User: How can a small protein grip a surface where oily methionines lie among charged side chains and exposed loop backbone? That is the problem at this site on a DJ-1/PfpI domain-containing protein.

The target is: MKAVILTYSGFQDHELVYPYYRLLGAGFSVDIVADKKDELGRIYGIFGLNMPCHIVLSDFVKDQAKFLSEYDLLVLPGGVKSLEKLRQNKDVLNFISQWNGLGKCISSTCHGAQLLISAKIVKGRRISGYYSLKDDIENAGAEYVNEPFVIDGNVITSPHYDHMGPWMEKTLEVHRMTSVMQSSEKPSM

The starting 65-residue minibinder is: QELSIFERYEKGMKEPFGFVPDEDDPEYAEIRAEFDRLEAEGADKEAMHKALRRLINYVLRKLNQ

Predicted complex (target, then binder):
Amino acid sequence: MKAVILTYSGFQDHELVYPYYRLLGAGFSVDIVADKKDELGRIYGIFGLNMPCHIVLSDFVKDQAKFLSEYDLLVLPGGVKSLEKLRQNKDVLNFISQWNGLGKCISSTCHGAQLLISAKIVKGRRISGYYSLKDDIENAGAEYVNEPFVIDGNVITSPHYDHMGPWMEKTLEVHRMTSVMQSSEKPSM
Amino acid sequence: QELSIFERYEKGMKEPFGFVPDEDDPEYAEIRAEFDRLEAEGADKEAMHKALRRLINYVLRKLNQ
């Protein structure tokens, strides 16, 4: 079980810290992808919490095929300013679109929904995200839902870190389902 | 001899999750028919993904009852 977390400097501290350690506790290997890291390999949240940056974004975009094949969970934490920067990266948006096209699990919270909107994968879905994104989500052709977690196929969304417990427990359930579906998709040759 | 696309997904859900199909459920029958039609048409990945999304939502809803 391998998870990749896509974020940017100035991330929302709760929303990176919790999924990172919760997934490690569940037996995942977890790689954090972010725009940069300091000389100690760290990236900093908006409230100053340091987290490891395992892969810098410039290296991530050079080998997207590896991430599409070797990872089975994609996590998109929030952070208003960080996601405003990250959503402008066309290679990241293309990766999310291709990842979704494979039916692999995507878990997003808060402003992480901005990436889903920009990757054009929300039309016809039921989606949550930070409360201020209601109009953006609806104008993108999705139904906005304000509940602790919202599941629509391979995509699970949540509006706020107050719900991060239920959000992550249901992420693990959706991940198990999508992983079984991935194994069932391949015909005998 | 080879399982259909739907049959592969169904097999993958029964044993690992304890999902018990209700063959008399019209919603389940519609999902099966959609997969069978899409497979017969050679439908693209987007159409298959949408059908898979519907199946996942159905199964998760039944497992949480």
């Amino acid at each position: 079980m391998k998870a990749v977390i896509l974020t940017y400097s100035g991330f929302q501290d709760h929303e990176l810290v919790y999924p990172y350690y919760r997934l490690l506790g569940a037996g995942f290997s977890v790689d954090i992808v972010a725009d940069k890291k300091d000389e100690l390999g760290r990236i900093y949240g908006i409230f100053g919490l340091n987290m490891p940056c395992h892969i810098v974004l410039s290296d991530f975009v050079k080998d997207q095929a590896k991430f599409l094949s070797e990872y089975d969970l994609l996590v998109l934490p929030g952070g208003v300013k960080s996601l405003e920067k990250l959503r402008q990266n066309k290679d990241v948006l293309n990766f999310i679109s291709q990842w979704n096209g494979l039916g692999k699990c995507i878990s997003s919270t808060c402003h992480g929904a901005q990436l889903l909107i920009s990757a054009k994968i929300v039309k016809g879905r039921r989606i949550s995200g930070y409360y201020s994104l209601k109009d953006d989500i609806e104008n993108a052709g999705a139904e906005y839902v304000n509940e602790p977690f919202v599941i629509d196929g391979n995509v699970i969304t949540s509006p706020h870190y107050d719900h991060m417990g239920p959000w992550m427990e249901k992420t693990l359930e959706v991940h198990r389902m999508t992983s079984v579906m991935q194994s069932s998709e391949k015909p005998s040759m | 001899q080879e399982l259909s696309i739907f049959e592969r997904y169904e097999k993958g859900m029964k044993e690992p999750f304890g999902f018990v199909p209700d063959e008399d459920d019209p919603e389940y029958a519609e999902i099966r028919a959609e997969f069978d039609r899409l497979e017969a048409e050679g439908a693209d990945k987007e159409a298959m993904h949408k059908a898979l999304r519907r199946l996942i939502n159905y199964v998760l809803r039944k497992l949480n009852q």

Model: It has to cover the nonpolar surface while offering partners to any polar groups it shields from water. Here the binder's first and third helices gather around target Met177 and Met181. All structures and outcomes discussed are computed predictions, not measurements. Each trial is compared with the parent sequence, meaning the best design so far.

User: The first trial swaps binder arginine 8 to glutamate and phenylalanine 17 to histidine. Arg8 hydrogen-bonds to target Ser184, and Phe17 rests against target Arg176, Met177 and Val180. Is predicted binding stronger or weaker?

Model: Weaker. The variant cannot be placed reliably, so its contacts are unknown. Reversing a charge or making the ring more polar could each be responsible.

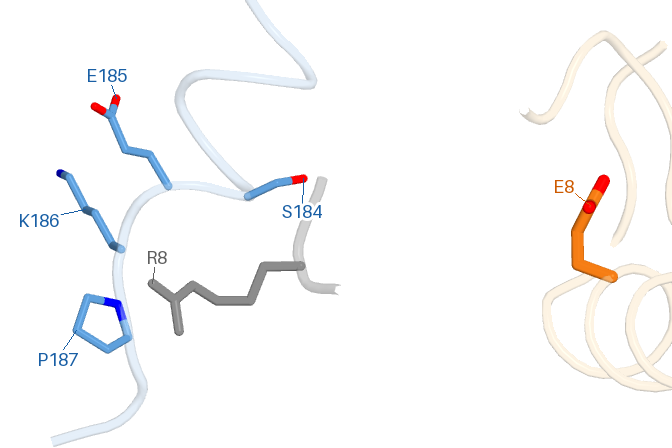
Binder arginine 8 to glutamate is overlaid on the parent's pose near target Ser184, Glu185, Lys186 and Pro187, with the old side chain gray, the new orange and target residues blue. Throughout, dashed lines are the polar contacts of just the one model drawn; some don't hold up in repeat predictions, and the text doesn't count them.

User: Binder His49 touches target Asn100 and hydrogen-bonds to its backbone. Predict the consequence of histidine 49 to leucine.

Model: Probably weaker engagement. No dependable pose emerges, though leucine's side chain cannot make that hydrogen bond, which may matter in this parent sequence.

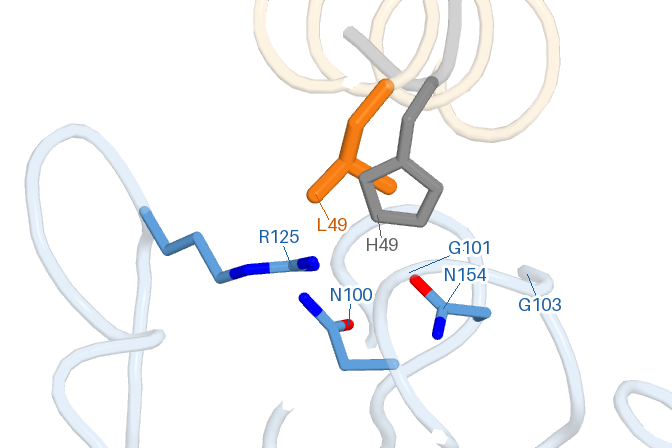
Binder histidine 49 to leucine is overlaid on the parent's pose near target Asn100, Gly101 and Gly103.

User: Binder Glu2 sits in a loop without lasting target contact. Rate glutamate 2 to glutamine.

Model: Neutral, most likely, so the parent sequence stays. The variant's placement is uncertain, but this charge seems to matter little.

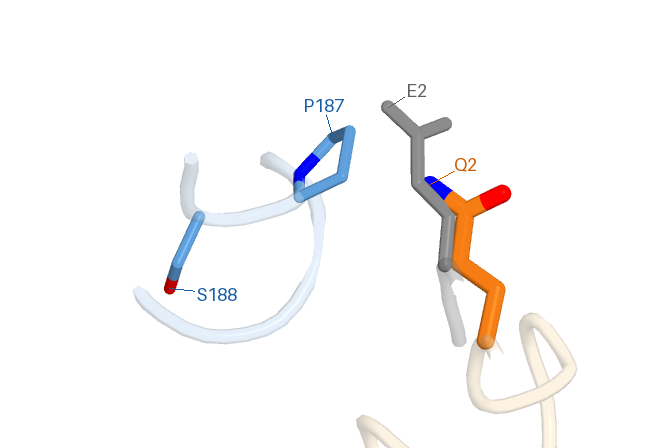
Binder glutamate 2 to glutamine is shown with target Pro187 and Ser188.

User: Assess whether binder glutamate 2 to proline, in that loop, damages binding when paired with histidine 49 to leucine, beside target Asn100.

Model: It does; predicted binding suffers. There is again no trustworthy pose. The leucine swap is unfavorable alone, so proline need not be to blame.

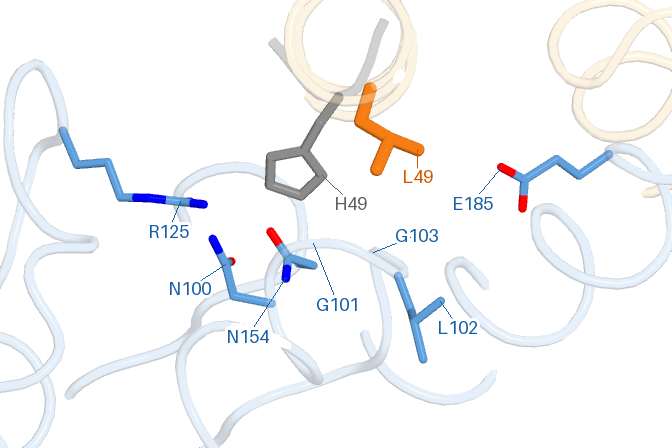
Binder histidine 49 to leucine, from the paired swap, is overlaid on the parent's pose near target Asn100, Gly101 and Leu102.

User: Binder Pro16, in the first helix, leans on target Val180. Would you keep or drop proline 16 to glutamate?

Model: Keep it; predicted binding improves greatly, making this the parent sequence. Glu16 still touches target Val180 and adds a salt bridge to target Arg176. Elsewhere, binder Asn57 gains a hydrogen bond to target Asp152, while binder Phe17 leaves Val180. The charge pairing probably helps, and removing proline may also steady the helix.

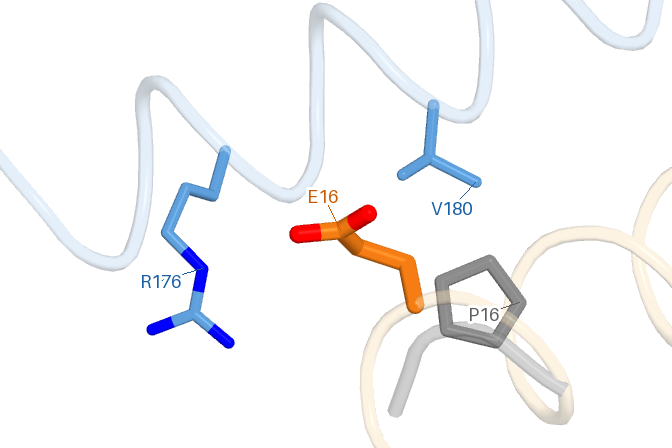
Binder proline 16 to glutamate is shown with target Arg176 and Val180.

User: Binder His49 now lies against target Gly103, while binder Leu63 has no regular target partner. Does binding get worse or better with histidine 49 to leucine plus leucine 63 to isoleucine?

Model: Better, most likely, and both carry forward. Leu49 meets target Gly101, Ile63 makes no lasting contact, and binder Lys45 gains a salt bridge to target Glu185. These contacts don't settle why a previously unfavorable leucine is now acceptable; the changed parent sequence or Ile63 could contribute.

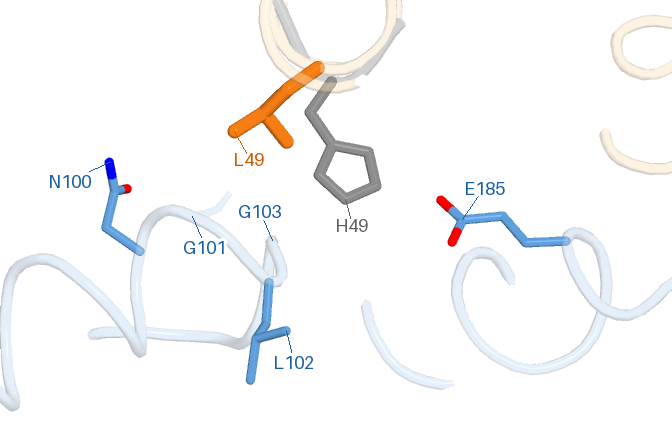
Binder histidine 49 to leucine is shown with target Asn100, Gly101, Gly103 and Glu185.

User: Binder Glu16 pairs with target Arg176 and touches Val180, while binder Phe17 covers target Arg176 and Met177. Pick the word for glutamate 16 to tryptophan plus phenylalanine 17 to aspartate: stronger or weaker?

Model: Far weaker in the prediction, with no reliable pose. Losing the salt bridge and putting a charge beside methionine are both plausible costs, which this trial cannot separate.

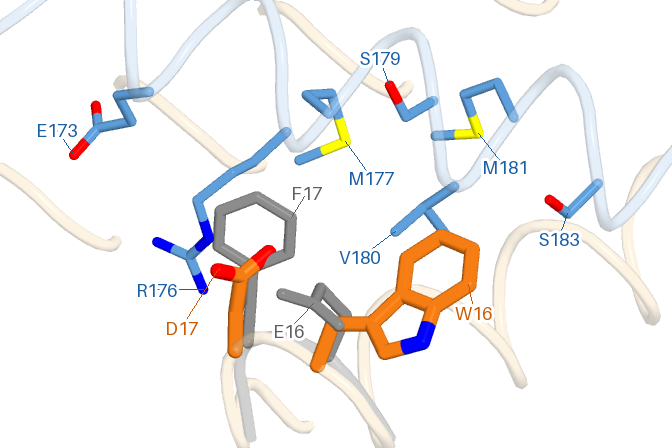
Binder glutamate 16 to tryptophan and phenylalanine 17 to aspartate are overlaid on the parent's pose near target Arg176, Met177 and Val180.

User: Binder Ile56, in the third helix, nestles against target Gly153, Met177 and Met181; binder Glu2 still lacks a steady partner. Predict the effect of glutamate 2 to methionine with isoleucine 56 to leucine.

Model: Probably weaker engagement. Leu56 keeps the same neighbors and Met2 finds none. Binder Arg53 gains a salt bridge to target Asp152, but binder Lys45 and Leu60 lose target Glu185 and Ile151, respectively. Leucine's different branching may shift the helix, although neither swap is isolated.

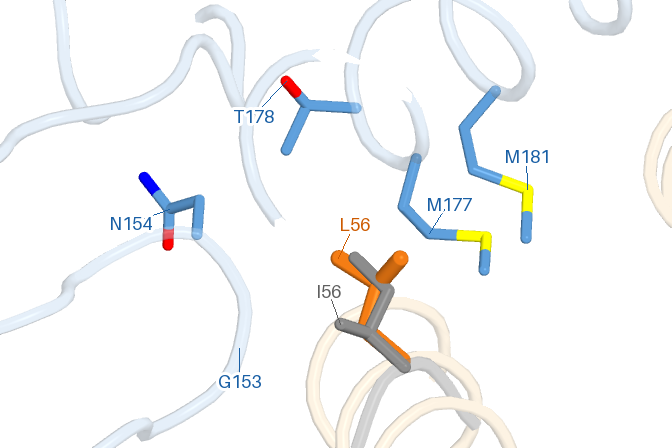
Binder isoleucine 56 to leucine is shown with target Gly153, Met177 and Met181.

User: Binder Leu52 rests on target Met181. Rate leucine 52 to lysine.

Model: Beneficial, most likely, and it joins the parent sequence. Lys52 keeps the Met181 contact and takes over the salt bridge to target Glu185 from binder Lys45. Lysine seems to suit this boundary, offering a hydrocarbon stem to methionine and a charged tip to glutamate.

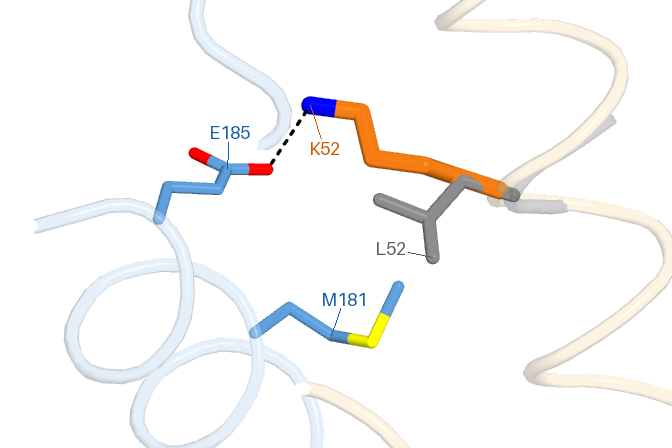
Binder leucine 52 to lysine is shown with target Met181 and Glu185.

User: Binder Ile5 touches target Glu185, and binder Arg53 lies against target Gly153 and Arg125. Assess whether isoleucine 5 to leucine plus arginine 53 to asparagine damages binding.

Model: It doesn't; predicted binding improves, and both carry forward. Leu5 still touches Glu185. Asn53 keeps Gly153 and hydrogen-bonds to the side chain and backbone of target Asn154, while binder Leu49 moves from target Gly101 to Asn100. The new bonds and relief of repulsion between the arginines are plausible causes, but Leu5 may share the credit.

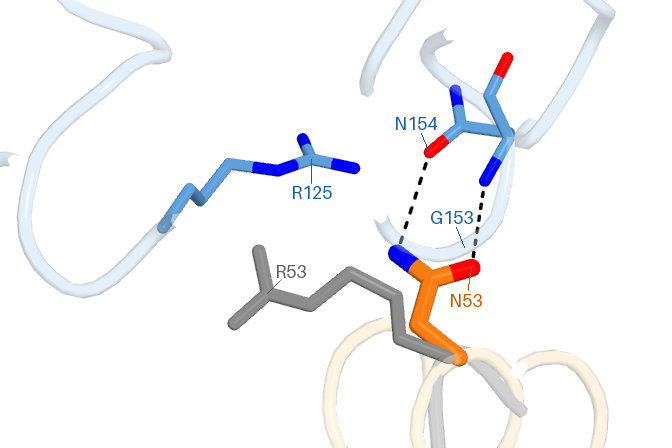
Binder arginine 53 to asparagine is shown with target Arg125, Gly153 and Asn154.

User: Binder Tyr9 lies across target Met181, Ser184 and Glu185, hydrogen-bonding to the glutamate. Would you keep or drop tyrosine 9 to phenylalanine?

Model: Drop it; modelled binding suffers. Phe9 has the same neighbors but no hydroxyl for that bond, a likely cause. Binder Leu55 also loses target Met181, and binder Asn57 its hydrogen bond to target Asp152.

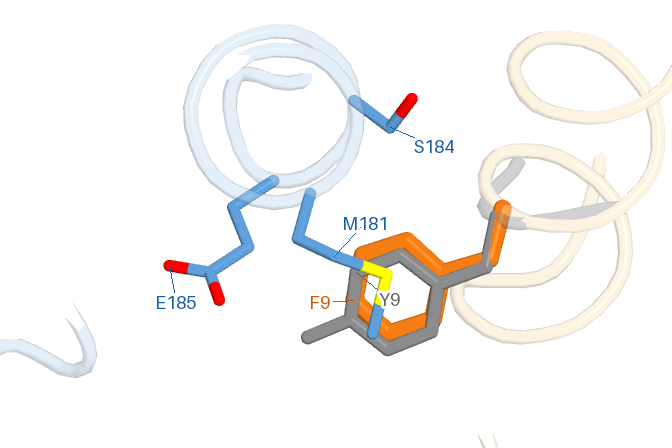
Binder tyrosine 9 to phenylalanine is shown with target Met181, Ser184 and Glu185.

User: Starting from those same tyrosine contacts, does binding get worse or better with binder tyrosine 9 to isoleucine?

Model: Worse, most likely. Ile9 reaches target Met181 and Ser184 but not Glu185, and binder Asn57 again loses its bond to target Asp152. Binder Arg8 picks up target Lys186 and Pro187, apparently without compensating. Both replacements suggest that tyrosine's hydroxyl matters.

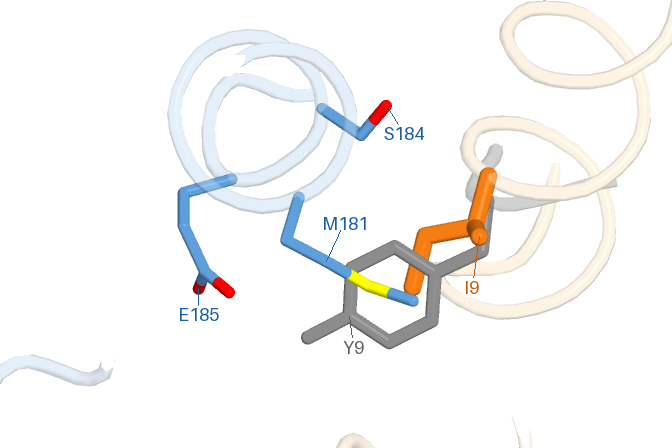
Binder tyrosine 9 to isoleucine is shown with target Met181, Ser184 and Glu185.

User: Binder Leu49 sits against target Asn100. Pick the word for leucine 49 to glutamine: stronger or weaker?

Model: Neither; predicted binding is about equal, so leucine stays. Gln49 only grazes target Asn100 through Gly103 and Asn154, and binder Asn53 loses its hydrogen bonds to Asn154. Those bonds may therefore be dispensable.

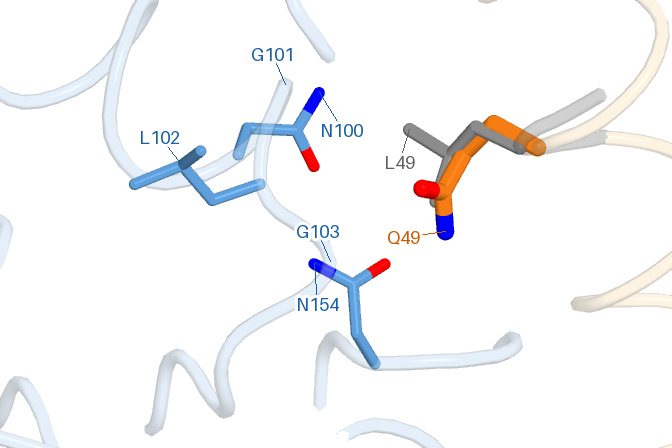
Binder leucine 49 to glutamine is shown with target Asn100 through Gly103 and Asn154.

User: Binder Leu5 contacts target Glu185. Predict the consequence of leucine 5 to phenylalanine.

Model: Probably weaker engagement. Phe5 spreads over target Met181, Ser184 and Glu185. Binder Tyr9 gains contact with target Val180 and a backbone hydrogen bond to Ser184, but loses Glu185 entirely. The larger ring appears to displace a useful neighbor.

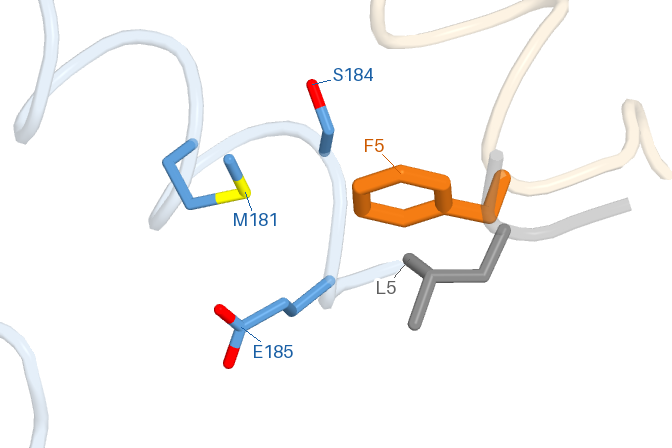
Binder leucine 5 to phenylalanine is shown with target Met181, Ser184 and Glu185.

User: Binder Phe17 covers target Arg176 and Met177, while binder Asn57 hydrogen-bonds to target Asp152 and the Gly153 backbone. Rate phenylalanine 17 to tyrosine with asparagine 57 to glycine.

Model: Harmful, most likely. Tyr17 keeps those neighbors and adds a hydrogen bond to the Met177 backbone, but Gly57 makes no lasting contact. Binder Leu60 loses target Ile151, and binder Asn64 its bond to target Lys170. Glycine may cost both polar contacts and helix stability, though tyrosine's own effect is unknown.

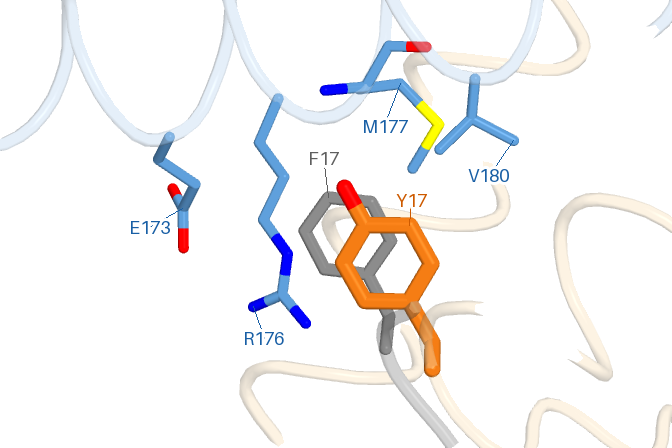
Binder phenylalanine 17 to tyrosine is shown with target Glu173, Arg176, Met177 and Val180.

User: Which design is best overall, and what does this target want?

Model: The best predicted design is: QELSLFERYEKGMKEEFGFVPDEDDPEYAEIRAEFDRLEAEGADKEAMLKAKNRLINYVLRKINQ

It carries isoleucine 5 to leucine, proline 16 to glutamate, histidine 49 to leucine, leucine 52 to lysine, arginine 53 to asparagine and leucine 63 to isoleucine. Its interface is confidently modelled, and its predicted binding is far better than the starting design's.

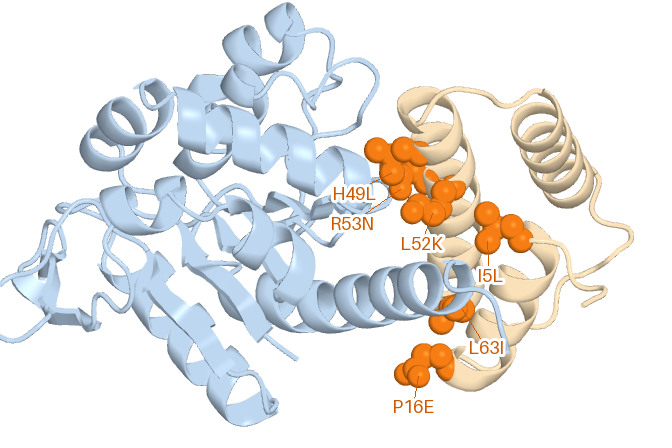
The final complex shows the target in pale blue and the binder in pale orange, with side chains that differ from the start as orange spheres.

The predictions favor a nonpolar center, with binder Met13, Phe17, Leu55, Ile56, Val59 and Leu60 covering the patch formed by target Met177 and Met181. Around it they favor matched polar partners. The clearest cases are binder glutamate 16 facing target Arg176, and binder lysine 52 and tyrosine 9 facing target Glu185. With less direct support, they favor neutral amides at binder positions 53 and 57, along target Asp152 to Asn154.

They disfavor removing the hydroxyl at binder position 9 or placing a bulky ring at 5. Combined swaps also suggest avoiding histidine or aspartate at 17, leucine at 56, glycine at 57 and a positive charge at 53 beside target Arg125. Binder position 49 appears to depend on context, so a swap there is best judged in the sequence that will carry it.